The target was a DUF4369 domain-containing protein from Gammaproteobacteria.

Target sequence: MRHFFIISILFITVTLQAQQGFSIKGNIQNIKPGTLVFLMNGSDGKTIATDTVKNGQFQLKGKVAEPDIFQVGFVGFKEAIDLFMENNAIVIDGDFNSLNNVTIKGSAIEQDYLD

Starting nanobody, numbered sequentially: QVQLQESGGGLVQPGGSLRLSCAASGFTFSIYNLRWYRQAPGEEREFVAFIMFVLGRTNYADSVKGRFTISRDNGKNTLYLQMNSLKPEDTAVYFCVAQDVFNDDSWGQGTQVTVSS

A model of the two together, with the target as the first chain:
């Protein structure tokens, strides 16, 4: 009788320096579906990502050259969320009526990751 | 259909001051990022100053920090550049630029600033 232990073959893929980027997941109450959300570089004003809000949720993805201040804004509105970020996972939770009081988590903090 | 018209350029002595204006029409001025660029003869266009519509944040080229002030009056649909302590190297055609959230730029025709030594 042969017992085979599960061999985790560690694929050392030299993951071709796996491309690193940012991801921003937003969950914002009281925001109209279909609102266009954008991520703007605070130094040069360039929009680097956009999405359309669905069920209070949006996702912004891309890559930045260096850590900097960015703004998450919404077309048609003057209020925005200030965000210092780099190429990491970010979660924003809040209410559109109080964008100054959103919760921002700047690392891989997902609800199911933390108990 | 964004239309931009600069004014207020002219001849000024070194150390003097000048205020440029950029009148905007054909759009909702308050939702555009606004910039000043300049171009000296034989040179490429150079960034001068920036004002975002979100929070009104401003940024300046290092060569003009402390001397130039960008501002906007949304009630008059007008962008301003206050230029103080002017130097001969500030001699250029100055352009205003409006940028939407899709990074599409609209340019004015430019106004000449000449700082005579």
């Amino acid at each position: 009788m042969r017992h085979f232990f599960i061999i985790s073959i560690l694929f050392i893929t030299v993951t071709l320096q796996a491309q690193q980027g940012f991801s921003i997941k937003g969950n914002i109450q009281n925001i109209k579906p279909g609102t266009l959300v954008f991520l703007m570089n605070g130094s040069d004003g360039k929009t680097i990502a956009t999405d359309t809000v669905k069920n209070g949720q949006f996702q912004l993805k891309g890559k930045v050259a260096e850590p900097d201040i960015f703004q998450v804004g919404f077309v048609g509105f003057k209020e925005a969320i200030d965000l210092f970020m780099e190429n990491n996972a970010i979660v924003i939770d809040g209410d559109f009526n109080s964008l100054n009081n959103v919760t921002i988590k700047g690392s891989a903090i997902e609800q199911d990751y933390l108990d | 259909q964004v239309q931009l018209q600069e004014s207020g350029g002219g001849l000024v002595q070194p150390g003097g001051s000048l205020r440029l204006s950029c009148a905007a029409s054909g759009f909702t001025f308050s939702i555009y990022n606004l910039r000043w660029y300049r171009q000296a003869p034989g040179e490429e266009r150079e960034f001068v100053a920036f004002i975002m519509f979100v929070l009104g944040r401003t940024n300046y080229a290092d060569s003009v920090k402390g001397r130039f002030t960008i501002s906007r009056d949304n009630g008059k649909n007008t962008l301003y550049l206050q230029m103080n302590s002017l130097k001969p190297e500030d001699t250029a055609v100055y352009f205003c630029v409006a940028q939407d959230v899709f990074n599409d730029d609209s340019w004015g025709q430019g106004t000449q600033v000449t700082v005579s030594s």

All structures and outcomes were predicted from computer models of the interface, not measured.

## Trial 1: Positions 101 and 103

The binder's CDR3 received two swaps, V to E at position 101 and N to D at position 103. V101 had rested on target F38 and N103 on target K46, and both had hydrogen-bonded to target T47. The variant ranked far lower than the start and could not be placed reliably. Burying new charges may have been costly, though neither swap was tested alone.

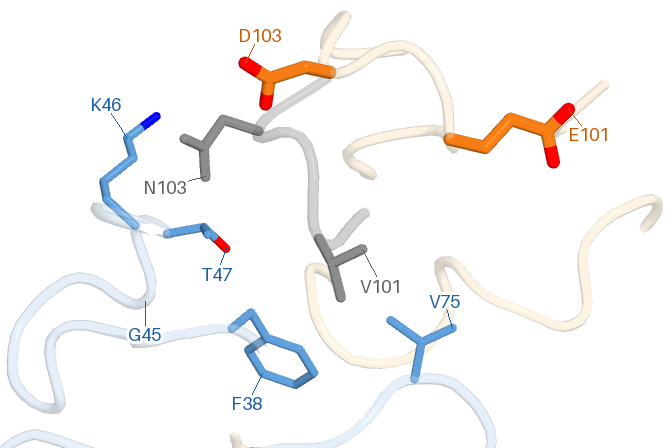
E101 and D103, overlaid on the earlier pose near target F38, K46 and T47, with old side chains gray, new ones orange and target residues blue. Each close-up shows one of several predicted models, with close polar atoms joined by dashes; a bond that most other predictions lack is treated as absent in the text.

## Trial 2: Position 54

The swap of V to Q at position 54 replaced a CDR2 residue that touched target Q71. The ranking was essentially unchanged, so the start remained the working design. Glutamine hydrogen-bonded to the target backbone at F74 and F77, gains perhaps offset by the cost of stripping water from its amide.

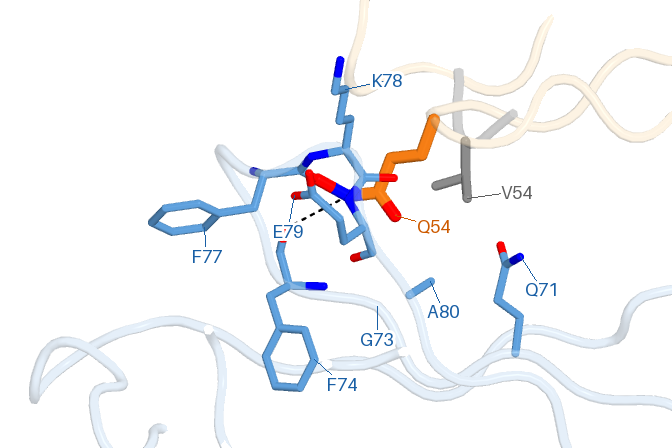
V to Q at position 54, with target Q71, F74 and F77.

## Trial 3: Position 33

In CDR1, N to K at position 33 replaced an amide bonded to the backbone of target G45. This design ranked worse. Its placement was uncertain, but lysine was plausibly too long for the site.

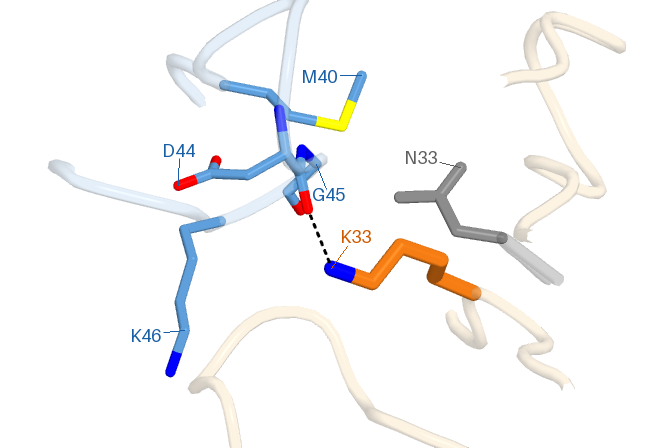
N to K at position 33, near target G45.

## Trial 4: Positions 50 and 99

This trial paired F to N at position 50, in CDR2, with Q to D at position 99, in CDR3. F50 had lain against target D44, while Q99 only grazed target D44 through K46. The pair ranked much worse and yielded no dependable binding geometry. Losing the ring or adding an acid near D44 could have been responsible.

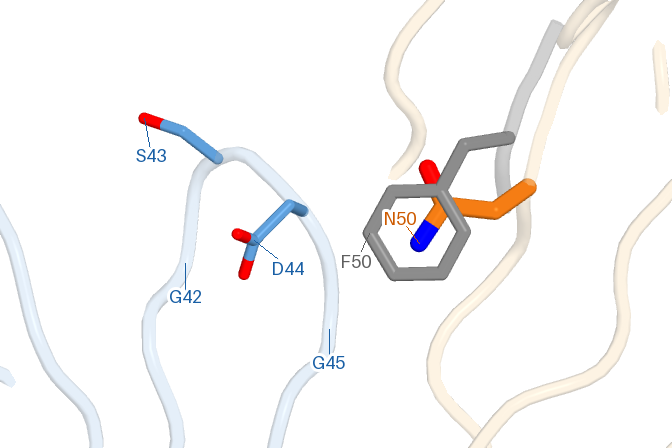
F to N at position 50, beside target D44.

## Trial 5: Position 54

The valine touching target Q71 was changed again, V to P at position 54. The variant ranked higher and became the working design. Proline settled against target K78 and A80, while binder M52 gained contacts with target G45 and Q71, and binder L55 with Q71. Proline restricts the backbone and may have held CDR2 in a shape that suited its neighbours.

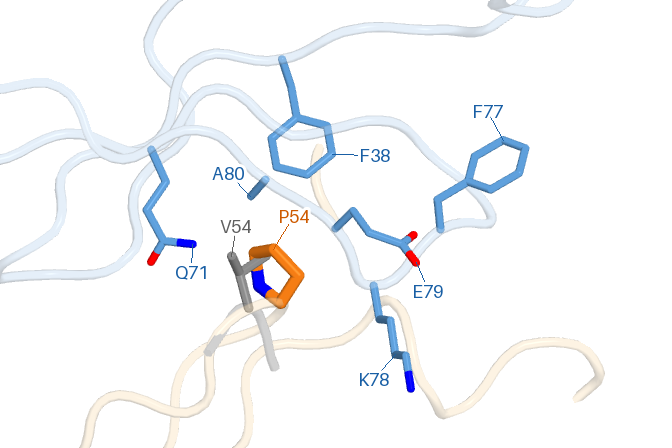
V to P at position 54, with target Q71, K78 and A80.

## Trial 6: Position 54

Next, P to F at position 54 replaced the ring lying against target K78 and A80. It ranked lower. Phenylalanine kept those partners and also reached target F38, M40 and Q71, but binder F50 and M52 lost target G45, and L55 lost A80. The larger side chain apparently gained contacts at its neighbours' expense.

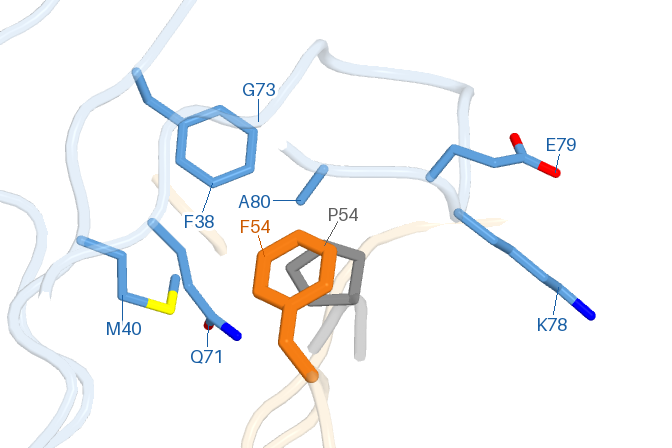
P to F at position 54, among target F38, M40 and K78.

## Trial 7: Position 55

The swap of L to F at position 55 enlarged a CDR2 residue that met target Q71 and A80. The result ranked worse. Phenylalanine lay against target D82 instead, probably a poor trade for leucine's fit.

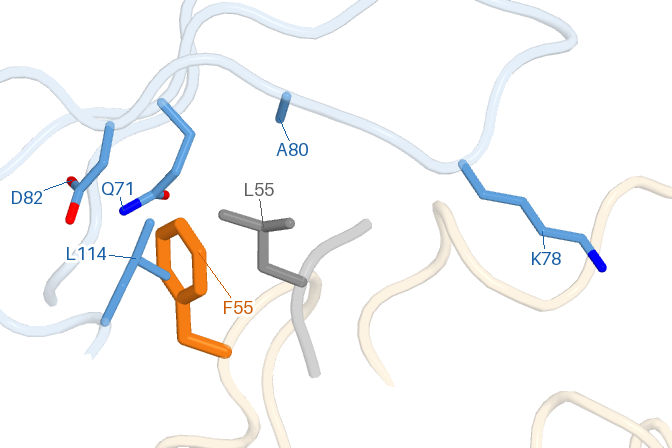
L to F at position 55, near target Q71, A80 and D82.

## Trial 8: Positions 54 and 101

Here P to I at position 54 accompanied V to M at position 101. Proline had touched target K78 and A80, and valine target F38 and V75. The combination ranked far lower. M101 kept valine's contacts and added target L36, but I54 found no lasting partner, and binder M52 and L55 lost contacts. That pattern pointed to the missing proline without isolating it.

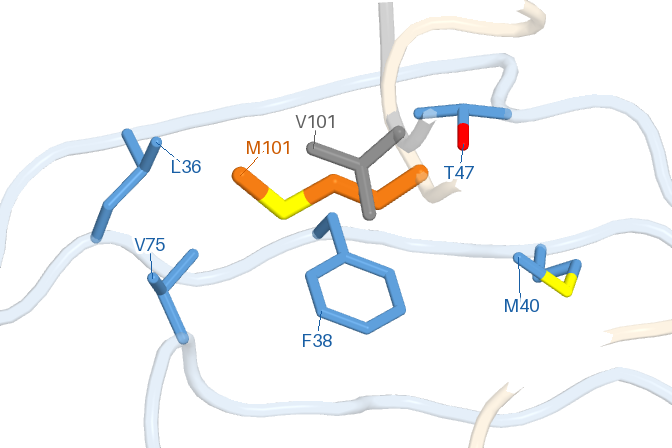
V to M at position 101, beside target L36, F38 and V75.

## Trial 9: Positions 53 and 101

Two isoleucines entered, through F to I at position 53 in CDR2 and V to I at position 101. Both old residues had touched target F38, and V101 also met V75 and T47. The design ranked better, and both swaps were carried forward.

I101 added target L36 to its contacts, and the backbone of I53 hydrogen-bonded to target Q71. In the binder's CDR1, F29 reached target V75, while Y32 met target F38 and bonded to the F74 backbone. A smaller residue 53 may have made room for Y32 while I101 covered more hydrophobic surface, but their contributions could not be separated.

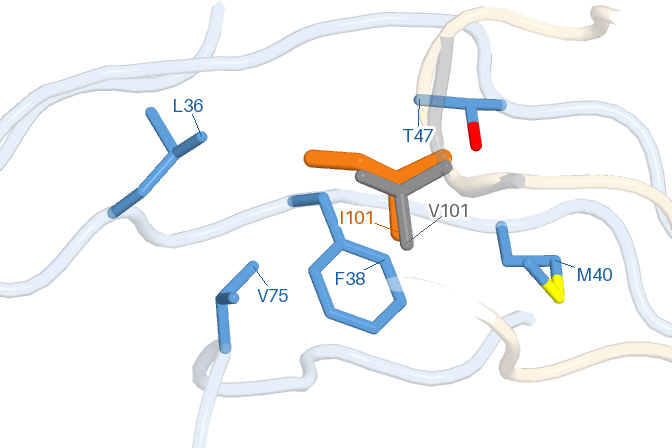
V to I at position 101, beside target L36, F38 and V75.

## Trial 10: Position 53

With I to W at position 53, a large ring replaced the residue whose backbone bonded to target Q71. Tryptophan ranked lower. It reached target F38, M40 and K78, but the contacts just gained by binder F29 and Y32 disappeared, suggesting that bulk here crowded out CDR1.

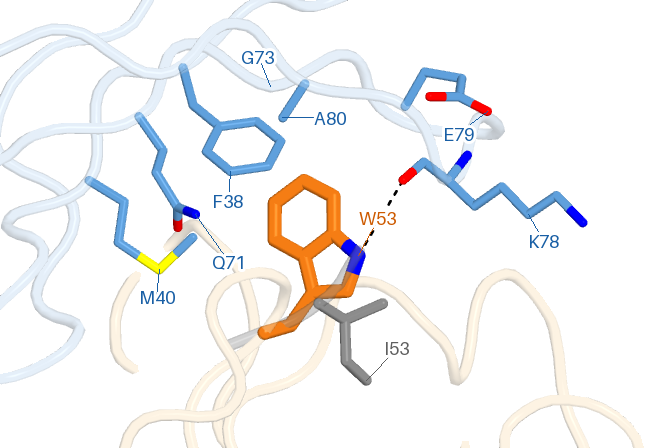
I to W at position 53, with target F38, M40 and K78.

## Trial 11: Position 33

The swap of N to T at position 33 altered a residue that touched target M40 and bonded to the G45 backbone. Ranking higher, this variant became the working design. Threonine kept the bond, binder R35 and Q99 formed their own to G45, and binder Y32 reached M40. A compact polar side chain probably let its neighbours approach the glycine's exposed backbone.

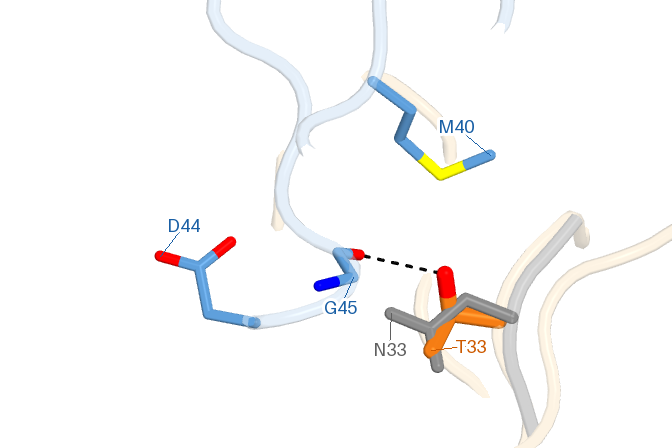
N to T at position 33, near target M40 and G45.

## Trial 12: Positions 52 and 99

This trial combined M to L at position 52 with Q to E at position 99. M52 had spanned target M40, N41, G42, G45 and Q71, and Q99 had bonded to G45. The ranking hardly moved, and neither swap was kept. E99 traded its bond for a salt bridge to target K46, while L52 fell short of N41 and Q71. Gains and losses may have cancelled.

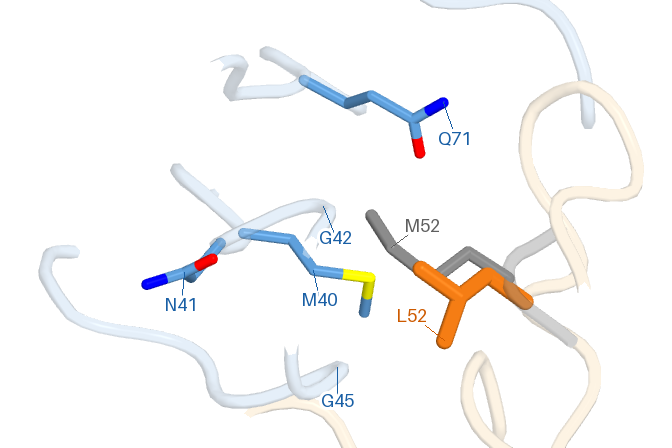
M to L at position 52, with target M40, N41 and Q71.

## Trial 13: Positions 55 and 99

The swap of L to S at position 55 was paired with Q to E at position 99. Leucine had covered target Q71, A80 and D82, and glutamine had bonded to target G45. Together they ranked worse. S55 hydrogen-bonded to Q71 and E99 again paired with target K46, but binder I53 lost its Q71 bond and P54 left target K78. The new polar contacts seemingly could not replace leucine's packing.

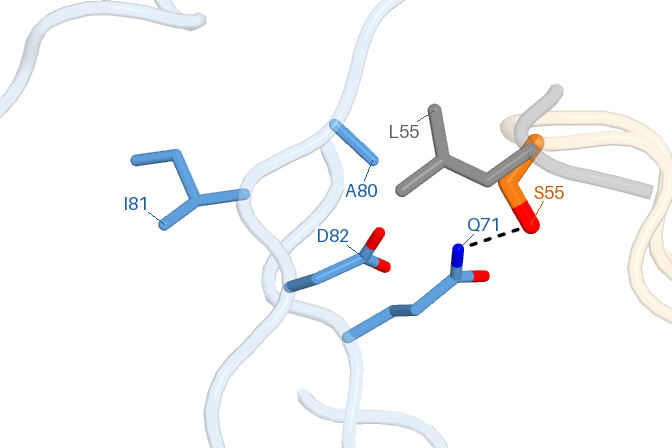
L to S at position 55, near target Q71, A80 and D82.

## Trial 14: Positions 32 and 103

The swaps were Y to H at position 32 and N to Q at position 103. Tyrosine had lain on target F38, M40 and V75 and bonded to the backbone of F74, G76 and F77, while asparagine had engaged target K46 and T47. The variant ranked far worse. The binder shifted, with H32 touching F38 and bonding to T47, and Q103 lacking a consistent partner. Either lost anchor might have caused the move.

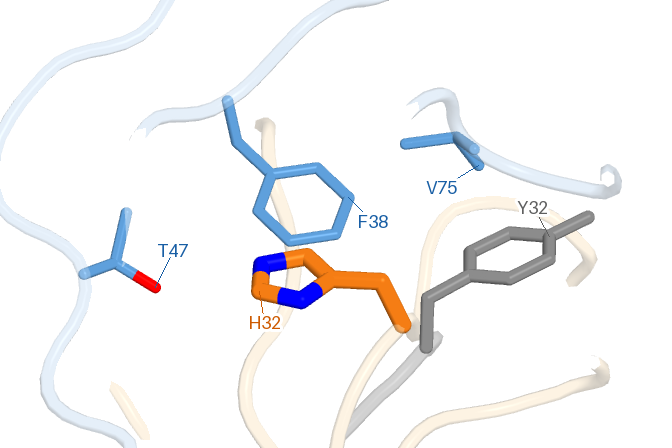
Y to H at position 32, near target F38 and T47, with the old binder overlaid on the new pose.

## Trial 15: Positions 32 and 99

Next came Y to F at position 32 with Q to E at position 99. Both old residues had bonded to target backbone, Y32 at F74, G76 and F77 and Q99 at G45. This pair ranked lower. F32 retained the ring's packing without the bonds, and E99 formed its salt bridge to target K46. Since E99 had appeared in a neutral pair, the missing hydroxyl was the likelier cause, though it was not isolated.

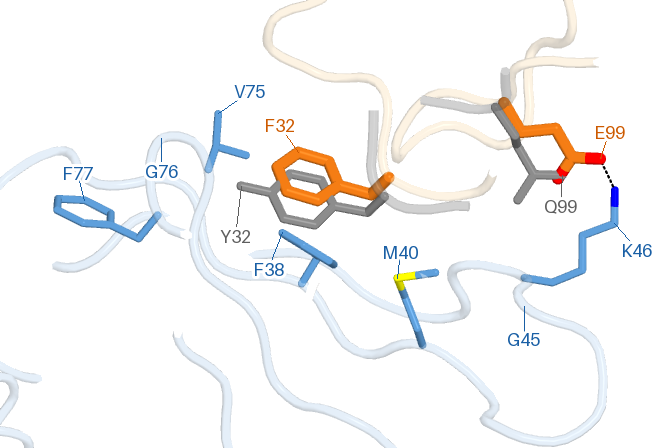
Y to F at position 32 and Q to E at position 99, with target F38, K46 and G76.

## Trial 16: Position 100

In CDR3, D to Y at position 100 changed a residue that only brushed target T47. The design ranked much lower, and no reliable placement emerged. The contacts did not explain so large an effect.

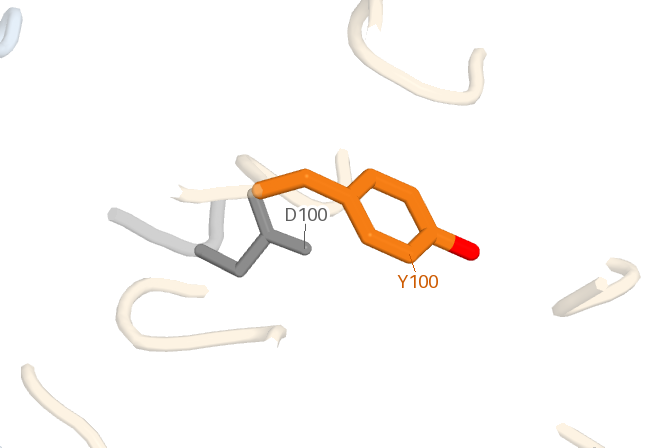
D to Y at position 100, with no target residue close enough to draw.

## Trial 17: Position 59

The swap of N to Y at position 59 replaced a CDR2 amide bonded to the backbone of target S43. It ranked far worse than the working design. Tyrosine reached target G42 and Q71, but the binder shifted and its Y32 lost the bonds to target F74 and G76. The ring probably did not fit the earlier arrangement.

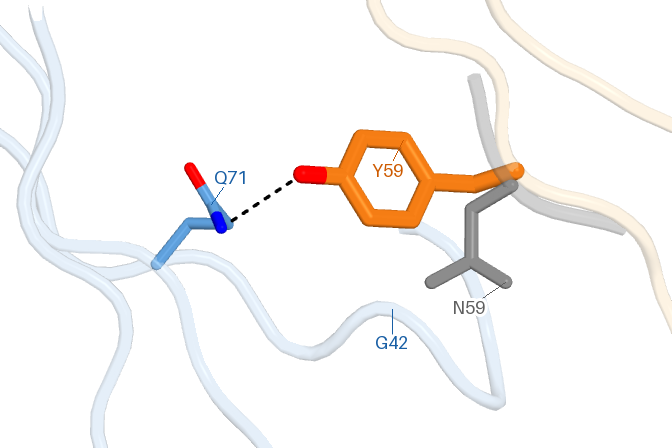
N to Y at position 59, near target G42 and Q71, with the old binder overlaid on the new pose.

## Trial 18: Position 50

With F to M at position 50, a flexible chain replaced the ring covering target S43, D44 and G45. Methionine ranked lower. It lost S43, and binder I53 took over target F38 and M40 from Y32. A flat ring may have seated the binder better against this loop.

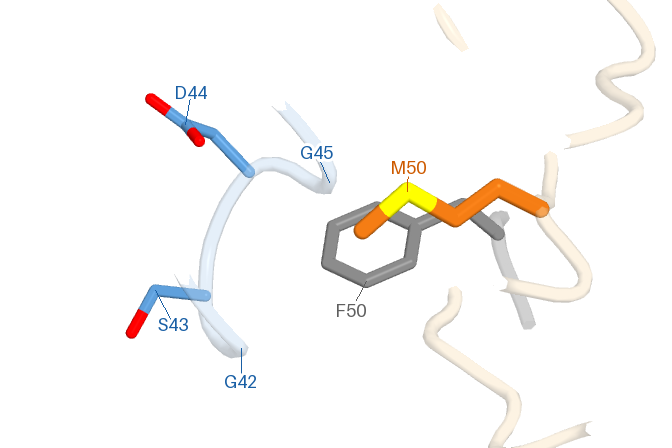
F to M at position 50, beside target S43, D44 and G45.

## The resulting design

The best design came from trial 11 and carried T33, I53, P54 and I101. It ranked far higher than the start, with a confidently predicted interface.

Final sequence: QVQLQESGGGLVQPGGSLRLSCAASGFTFSIYTLRWYRQAPGEEREFVAFIMIPLGRTNYADSVKGRFTISRDNGKNTLYLQMNSLKPEDTAVYFCVAQDIFNDDSWGQGTQVTVSS

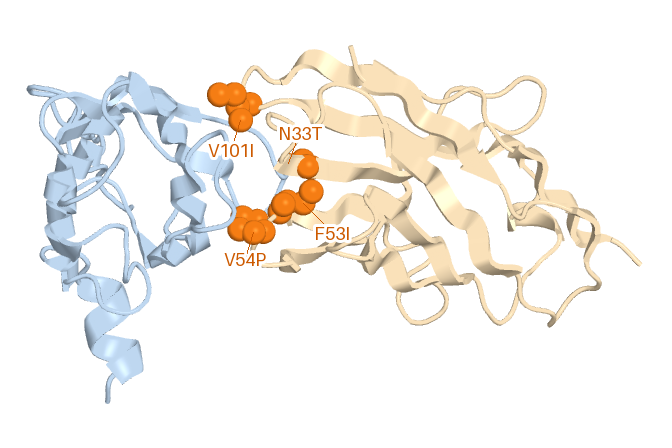
The final complex, with the target pale blue, the binder pale orange and side chains changed from the start as orange spheres.

The predictions favored a binder that hydrogen-bonded to the backbone of two target loops. Along target G42 to T47, this meant a compact threonine at binder position 33, asparagines at 59 and 103, and support from R35, R57 and Q99, with the F50 ring lying alongside. Around target F74 to F77, it meant tyrosine at 32, offering both a ring and a hydroxyl.

Elsewhere, predicted binding was best with moderately sized nonpolar side chains: I101 on target L36, F38 and V75, and M52, I53, a rigid P54 and L55 around target Q71 and A80. The models disfavored large aromatics at 53 to 55, 59 and 100, lysine at 33, and paired acids at 101 and 103. Extra contacts generally did not pay when they displaced those of neighbouring residues.